Side-chain replacements in a minibinder against UPF0342 protein ASD40_18825

The target is UPF0342 protein ASD40_18825 from Bacillales.

Target sequence: MNVHDKAYELAKAIKESSEYKDMKECRSIINGDASSKSLLEDFRNRQNELQQKMAGGEMPTQEDMDKLQKRYEELALNPRINQLFDAERRLSIMLEDVQRIIAEPLEAMLK

Starting binder sequence: MNNFLFFQVFQLALALIRRLFRLQERGEDPDEIIRLADKIAEEFEELAEETDDPDVKDLAKQFYNFFKRYKKKVKKKKKQ

Folding the sequences together gives this model.
Amino acid sequence: MNVHDKAYELAKAIKESSEYKDMKECRSIINGDASSKSLLEDFRNRQNELQQKMAGGEMPTQEDMDKLQKRYEELALNPRINQLFDAERRLSIMLEDVQRIIAEPLEAMLK
Amino acid sequence: MNNFLFFQVFQLALALIRRLFRLQERGEDPDEIIRLADKIAEEFEELAEETDDPDVKDLAKQFYNFFKRYKKKVKKKKKQ
């Protein structure tokens, strides 16, 4: 039994999973849809602007926070972005489960 | 990059900032505000250590520093 061989089998299983395939498809759809891609980029840019203001020591205003909350809610209404978020969440959960399984022998040893 | 997690962390941080601002506006005990800000900073420090996403890690570190600075600001006002 070789640990590295099993690790390669795990990587293959991840690539073949519905979570991985769904994520890959959602990203492809977003990259091919200028409107959805632009919404994500614009939201990230607006977050970066507020983030830089705060990093410079300025406190965000209520208006700053409200505007960003409204933009976030608009993202959530875009069906392609919503699918991307769902796919990201599902893939993250699966990878966390895998990480927990891998870590269990070491954690058991340290108890 | 996990856009969902990154955006959720940012929105959470803003909600916590709103909470601290409201407590200050109500005249809440500065020691309580300091304790809450310190607790929040610890949570972001833990997130920065636990996440594998470099963008989320960087964001968590920035909010850790923000809440640490906020705490110091409240401490200065208390001494005055």

All structures and binding outcomes here come from computation, and none has been measured.

1. F4M+F7H is predicted to diminish binding sharply relative to the starting design. Both positions lie in the binder's first helix. Phe7 rests against the target's Leu40, Phe43, Arg44, Tyr72, Leu75 and Phe85, whereas the smaller, more polar His7 makes only a hydrogen bond to Gln47. Phe4 packs against target Phe85 and forms a backbone hydrogen bond to Glu88, but Met4 merely grazes that surface. Binder Asn2 and Asn3 also lose their hydrogen bonds to target Ser92 and Glu88, respectively. A polar contact seems a poor exchange for so much nonpolar packing, although the cost cannot be divided between the replacements. The starting design remains the incumbent.

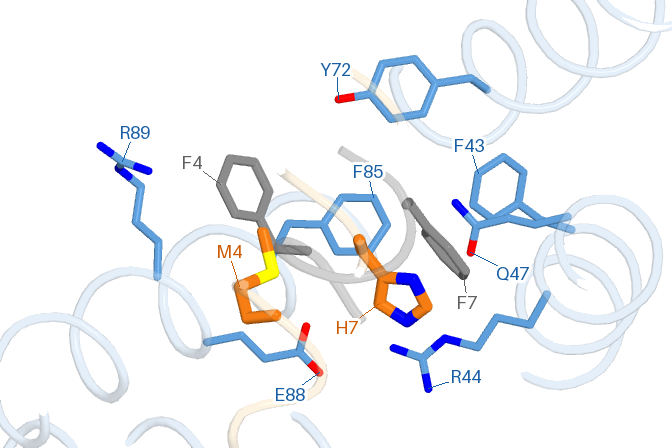
F7H and F4M near target Phe43, Gln47, Tyr72, Phe85 and Glu88, with old side chains in gray, new ones in orange and target residues in blue. Throughout, dashed lines are the polar contacts of just the one model drawn; some don't hold up in repeat predictions, and the text doesn't count them.

2. With F6Y+R18Q, computed binding goes down steeply. In the incumbent's first helix, Phe6 lies against target Gln47, while Arg18 forms a salt bridge with target Asp66, packs against Met65 and hydrogen-bonds to its backbone. Glutamine is shorter and uncharged, so it cannot preserve the salt bridge, which is one plausible source of the loss. The candidate cannot be placed reliably on the target, however, so its contacts are unknown and the new hydroxyl at position 6 may also matter. Neither replacement is kept.

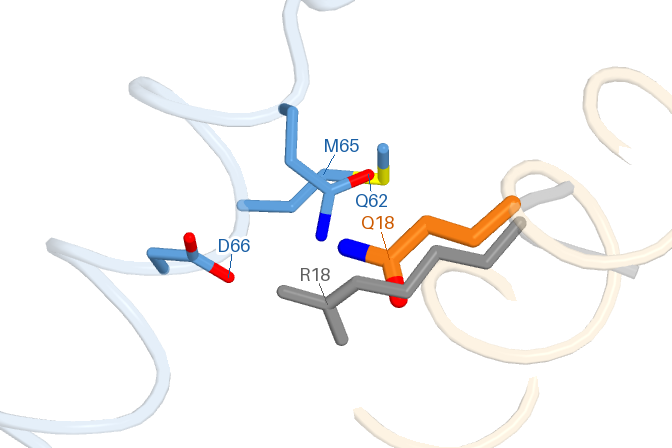
R18Q beside target Gln62, Met65 and Asp66, with the candidate superimposed on the earlier design's pose.

3. F10Y+Y70R is a far poorer predicted binder than the incumbent. Phe10, in the first helix, sits among the target's Gln47, Leu50, Gln51 and Leu68, and Tyr70, in the third helix, leans on target Met59. Each replacement brings polarity to a packing site, a hydroxyl in one case and a positive charge in the other. Either might be hard to accommodate, but the prediction gives no dependable arrangement of the complex from which to judge. The incumbent stands.

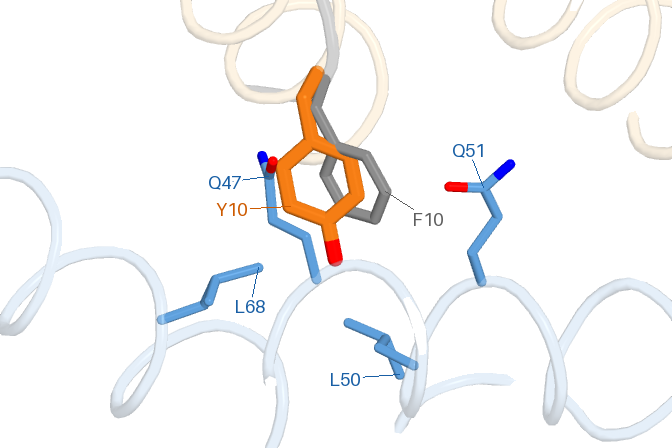
F10Y among target Gln47, Leu50, Gln51 and Leu68, with the candidate overlaid on the earlier design's pose.

4. F21Y is predicted to boost binding. Further along the first helix, the binder's Phe21 packs against target Met59 and Met65. Tyr21 retains that packing and adds a hydrogen bond to the backbone of Pro60, in a target loop. Loops often leave backbone carbonyls available, and a tyrosine hydroxyl can reach one without sacrificing the ring's contacts. Because this replacement is made alone, the gain belongs to it, and the new bond is the likely reason. The candidate becomes the incumbent.

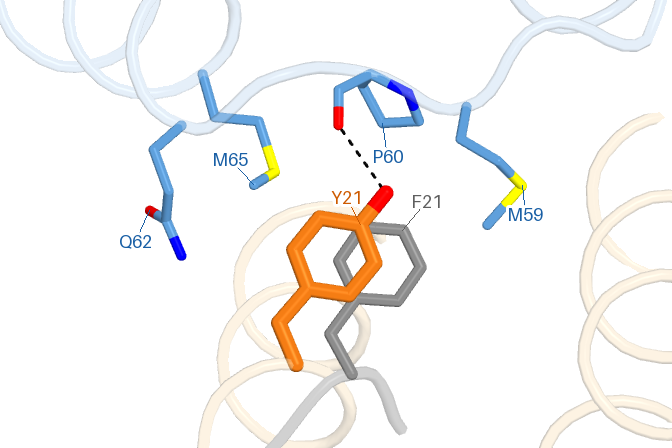
F21Y beside target Met59, Pro60, Gln62 and Met65.

5. Computed binding drops a long way with F6A+L59F. In the current incumbent, binder Phe6 lies against target Arg44, and the methyl group of Ala6 finds no lasting contact. In the third helix, Phe59 packs against target Gln51 just as Leu59 does, so the larger side chain gains no new partner. Binder Asn3 also loses its packing and hydrogen bonds with target Glu88. Removing the ring at position 6 may loosen the start of the first helix, though a contribution from Phe59 cannot be excluded. Both replacements are dropped.

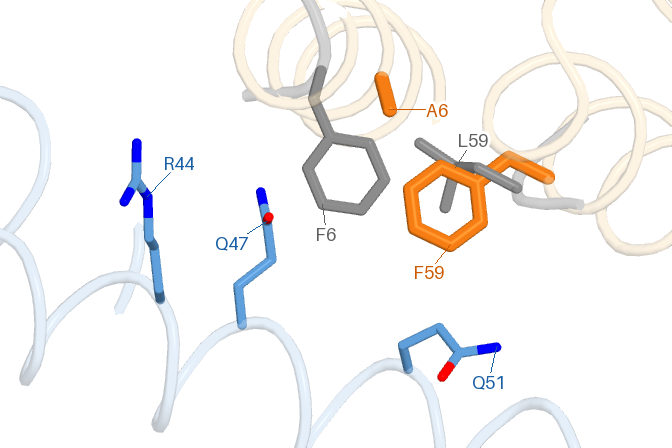
F6A and L59F with target Arg44, Gln47 and Gln51.

6. N3P is predicted to diminish binding greatly. Binder Asn3 sits at the start of the first helix and hydrogen-bonds to target Glu88 through both its backbone and its side chain. Pro3 still touches Glu88 but makes neither bond, since proline has no backbone NH and no polar side chain. Packing is also lost between binder Phe6 and target Arg44, binder Phe7 and target Leu75, and binder Tyr21 and target Met59. The bonds to Glu88 may therefore help to seat the whole helix. Asn3 stays.

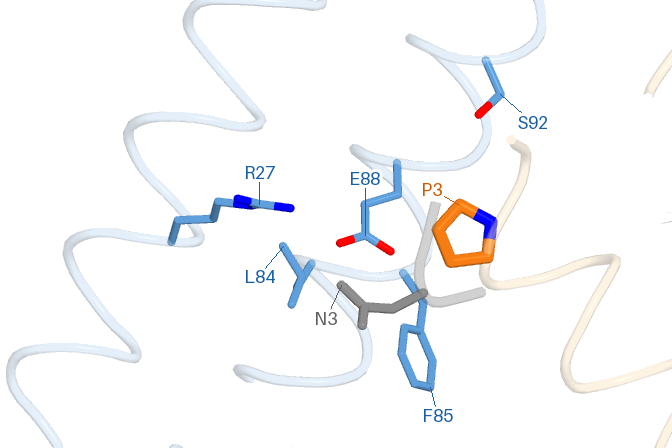
N3P near target Arg27, Leu84, Phe85, Glu88 and Ser92.

7. R18K+D52Y is a better predicted binder than the incumbent. Lys18 preserves the salt bridge to target Asp66 and the packing on Met65. It gives up arginine's hydrogen bond to the Met65 backbone, but touches target Gln62 and hydrogen-bonds to Gln69. In the loop between the binder's second and third helices, Asp52 has no persistent partner, whereas Tyr52 reaches target Ser92 and Leu95. Binder Asn2 also gains packing and a hydrogen bond at target Glu88, and binder Leu14 meets target Leu68. Keeping the charge pair while covering more surface could explain the gain, but neither replacement is tested alone. Both are carried forward.

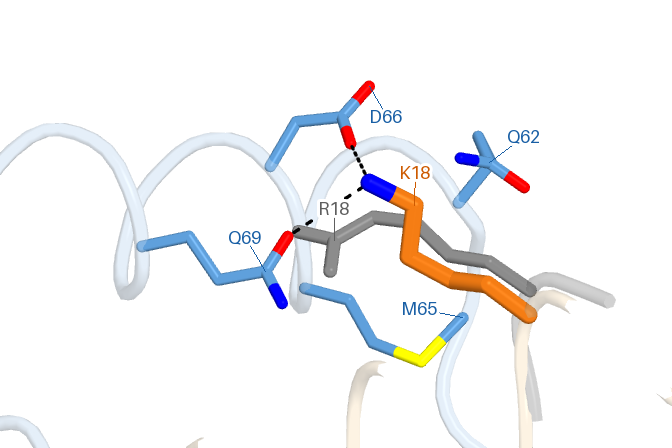
R18K with target Gln62, Met65, Asp66 and Gln69.

8. Q62M leaves computed binding essentially unchanged. The binder's Gln62, in the third helix, packs against and hydrogen-bonds to target Gln51. Methionine cannot make that bond and lies against target Met54 and Ala55 instead, while binder Arg69 loses its hydrogen bond to the Met54 backbone. The new nonpolar contacts appear to offset the lost polar ones, suggesting that this site accepts either chemistry. The incumbent is retained.

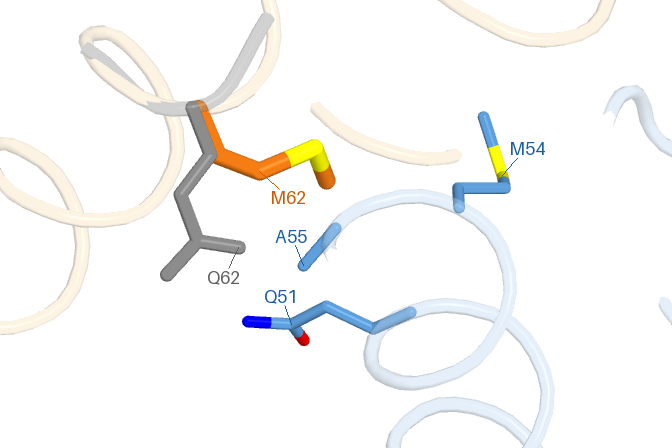
Q62M beside target Gln51, Met54 and Ala55.

9. Under F10L+K73R, computed binding goes down by a wide margin. Binder Leu10 keeps contact with target Gln47 and Leu68 and reaches Phe43, but lets go of Leu50 and Gln51. In the third helix, Lys73 only brushes the target loop, while Arg73 hydrogen-bonds to the Gly57 backbone and packs against Met59. Binder Asn3 gains target Phe85, yet binder Phe7 loses target Arg44, and binder Leu14 loses target Leu50 and Leu68. The thinner packing along the first helix suggests that leucine fills its site less well than phenylalanine, although the effect of Arg73 is not isolated. The candidate is set aside.

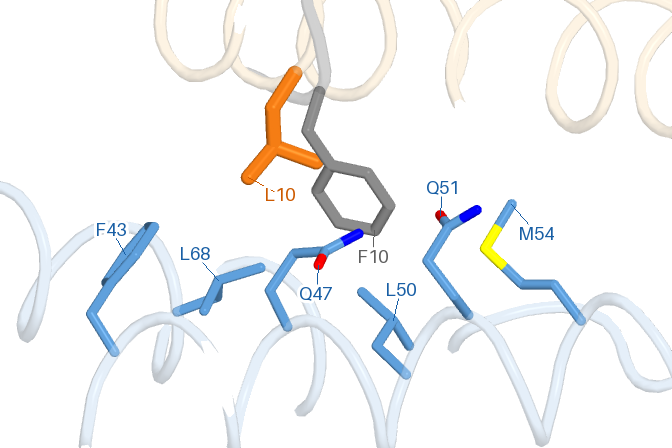
F10L among target Phe43, Gln47, Leu50, Gln51, Met54 and Leu68.

10. F4Y+Q11F is predicted to boost binding. Tyr4 does what Phe4 does in the incumbent, packing against target Phe85 and Arg89 and bonding to Glu88 through its backbone. The visible change is at binder position 11, midway along the first helix, where glutamine touches target Gln69 and Tyr72. Phe11 keeps these partners and extends to Phe43 and Leu68, a nonpolar surface well suited to an aromatic ring. Binder Asn3, Phe7 and Phe10 pick up target Phe85, Gln47 and Met54, respectively. In exchange, binder Phe7 and Leu14 lose target Leu75 and Leu68, and binder Lys18 loses its bond to target Gln69. The contacts point toward Phe11, but the gain is established only for the pair, which joins the incumbent.

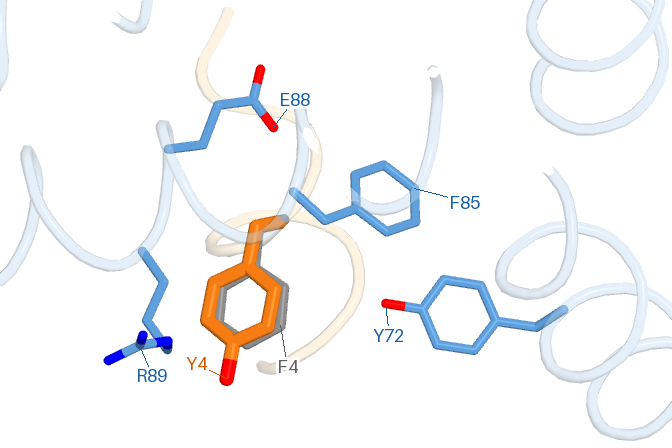
F4Y next to target Tyr72, Phe85, Glu88 and Arg89.

11. F10L+I17V makes a poorer predicted binder. Both replacements shrink side chains on the first helix. Phe10 now spans target Gln47, Leu50, Gln51, Met54 and Leu68, of which Leu10 retains only Gln47. Val17 keeps target Met65 but falls short of Pro60, which Ile17 reaches. Contact with target Gln47 also passes from binder Phe7 to Phe6. Together with candidate 9, this suggests that position 10 needs a broad ring, though the shorter Val17 may share the cost here. Phe10 and Ile17 remain.

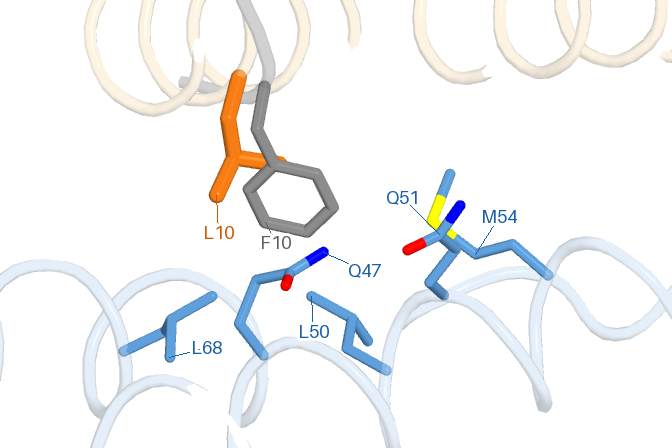
F10L with target Gln47, Leu50, Gln51, Met54 and Leu68.

12. N3P+L14F is predicted to diminish binding severely. In the first helix, Phe14 keeps the contacts of Leu14 with target Met54 and Met65 and adds Leu50 and Leu68. Pro3, however, gives up the hydrogen bonds to target Glu88 and the packing on Phe85. Binder Met1 loses target Arg44, and binder Asn2 loses Glu88. Since proline alone causes a large drop in candidate 6, it could account for this one, leaving the value of Phe14 unresolved. Neither replacement is adopted.

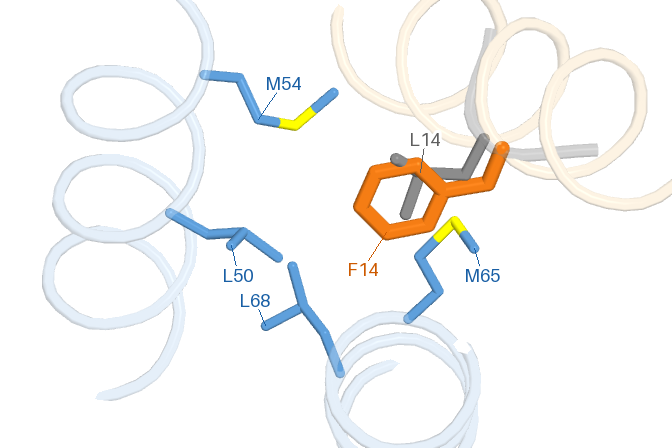
L14F among target Leu50, Met54, Met65 and Leu68.

13. Computed binding falls heavily with N3P+F63Y. In the third helix, Tyr63 packs against target Met54 as Phe63 does, and its hydroxyl finds no partner on the target. Pro3 again forfeits the hydrogen bonds to target Glu88, while binder Met1 and Asn2 leave target Arg44 and Glu88. Asn2 turns to target Ser92 and binder Tyr4 gains packing on Glu88, evidently without making up the deficit. Proline is the likelier cause, and the incumbent is unchanged.

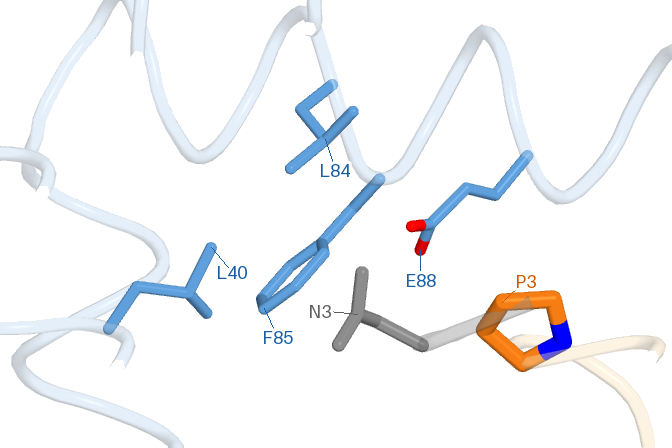
N3P near target Leu40, Leu84, Phe85 and Glu88.

14. F7R+L14K is a much poorer predicted binder. Both replacements put charges on the nonpolar face of the first helix, and both charges find partners. Arg7 forms a salt bridge with target Glu88 and keeps Phe43, Tyr72 and Phe85, but loses Arg44 and Gln47. Lys14 leaves target Met54, stays on Met65, and forms a salt bridge with Asp66 and a hydrogen bond with Gln69. The binder shifts on the target, bringing its Tyr4, Leu5 and Phe6 against target Ser92, Glu96 and Gln47, while its Met1 and Asn2 lose target Arg44 and Glu88. The salt bridges seem to come at the price of a worse overall fit, and the candidate is discarded.

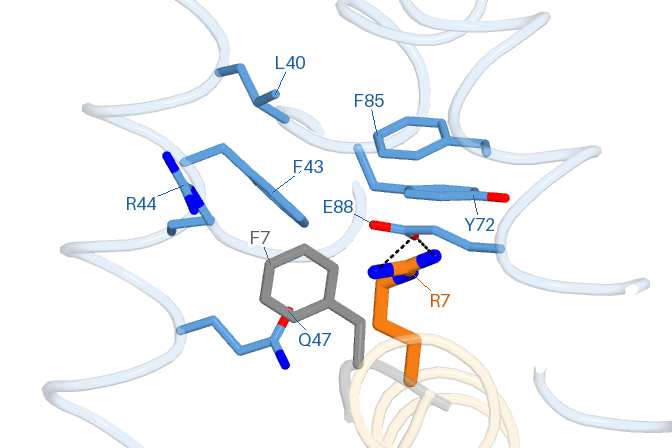
F7R among target Leu40, Phe43, Arg44, Gln47, Tyr72, Phe85 and Glu88.

15. N3P, applied alone to the current incumbent, sends computed binding far down. Pro3 touches target Glu88 but lacks the hydrogen bonds of Asn3 and its packing on Phe85. Binder Asn2 gains a hydrogen bond to target Ser92, while Glu50, in the binder's second helix, loses its backbone bond to target Gln99. The improvements made since candidate 6 do not rescue proline, which supports the inference that this position needs hydrogen-bond donors. Asn3 is kept.

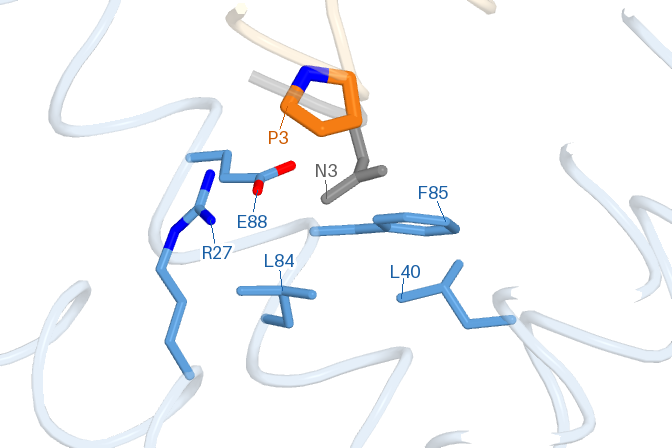
N3P with target Arg27, Leu40, Leu84, Phe85 and Glu88.

16. M1D+N2S is predicted to diminish binding. At the binder's amino terminus, Asp1 preserves the backbone hydrogen bond to target Arg27 but loses the packing of Met1 against Arg44. Despite its negative charge, it forms no salt bridge with either arginine. Ser2 only skims target Glu88, where Asn2 packs and hydrogen-bonds to the backbone. Binder Tyr52 gains a contact with target Glu96, but the shorter terminal side chains appear to give up more than this returns. The incumbent stands.

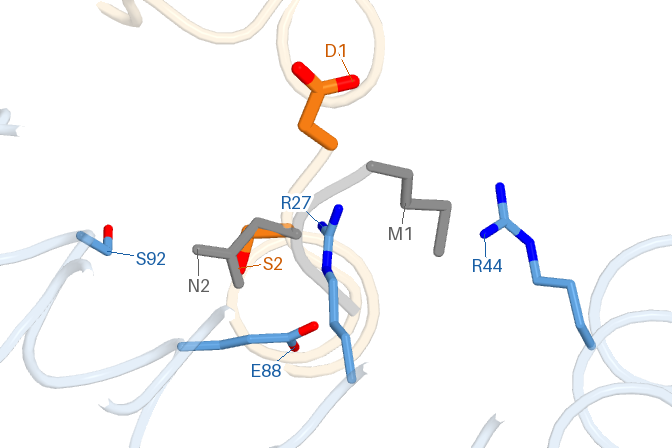
M1D and N2S near target Arg27, Arg44, Glu88 and Ser92.

17. With Y52W+R69D, computed binding stays about level. Loop residue Tyr52 now packs against target Leu95, and the larger Trp52 covers Ser92 as well. In the third helix, Asp69 has no stable contact to replace the hydrogen bond from Arg69 to the backbone of target Met54. Binder Gln62 gains a bond to the target's Gln51 backbone and packing on Ala55, while binder Phe10 loses target Met54. The replacements may cancel each other, or each may matter little. Neither is carried forward.

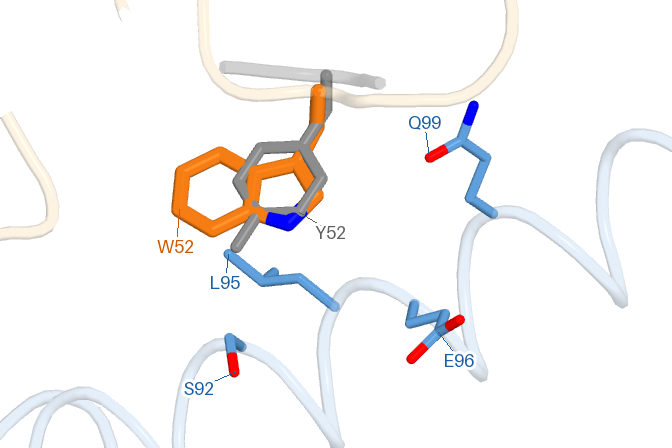
Y52W beside target Ser92, Leu95, Glu96 and Gln99.

The best design overall is candidate 10, which carries F4Y+Q11F+R18K+F21Y+D52Y. It is a far better predicted binder than the starting design, and its interface is modelled with confidence.

Final binder sequence: MNNYLFFQVFFLALALIKRLYRLQERGEDPDEIIRLADKIAEEFEELAEETYDPDVKDLAKQFYNFFKRYKKKVKKKKKQ

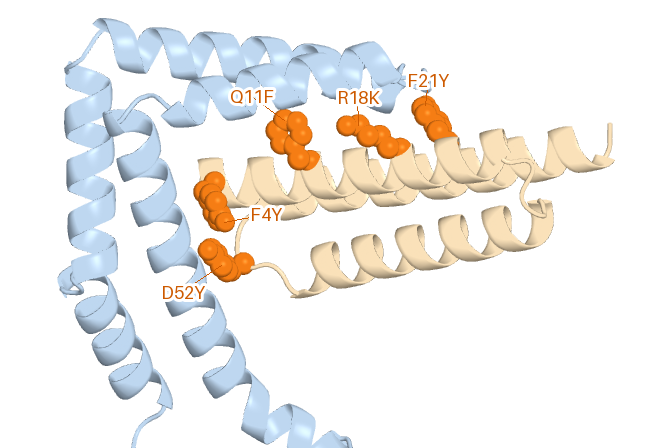
The whole final complex, with the target in pale blue, the binder in pale orange and side chains that differ from the start as orange spheres.

Against this target, the predictions favor a first helix with a broad nonpolar face and polar anchors toward its ends. Phenylalanines at binder positions 7, 10 and 11 cover target Phe43, Leu50, Met54, Leu68, Tyr72 and Phe85. Rings at binder positions 4 and 6 flank them, and Leu14 and Ile17 extend the packing to target Met65 and Pro60. At one end, the predictions favor binder Asn3 bonded to target Glu88, supported by Met1 and Asn2. At the other, they favor a positive residue at position 18 facing target Asp66 and a tyrosine at position 21 reaching the target's Pro60 backbone. An aromatic residue at binder position 52 adds contact with target Leu95. The third helix covers target Met54 and Met59 with Phe63, Phe66 and Tyr70, and tolerates either glutamine or methionine at position 62.

The clearest thing to avoid is proline at binder position 3. On the evidence of paired replacements, the predictions also disfavor polar or charged residues at positions 7 and 14, smaller side chains at 1, 2, 6, 10 and 17, an added hydroxyl at 6 or 10, and loss of the charge at 18. Here, a new hydrogen bond or salt bridge is most promising when the existing packing survives.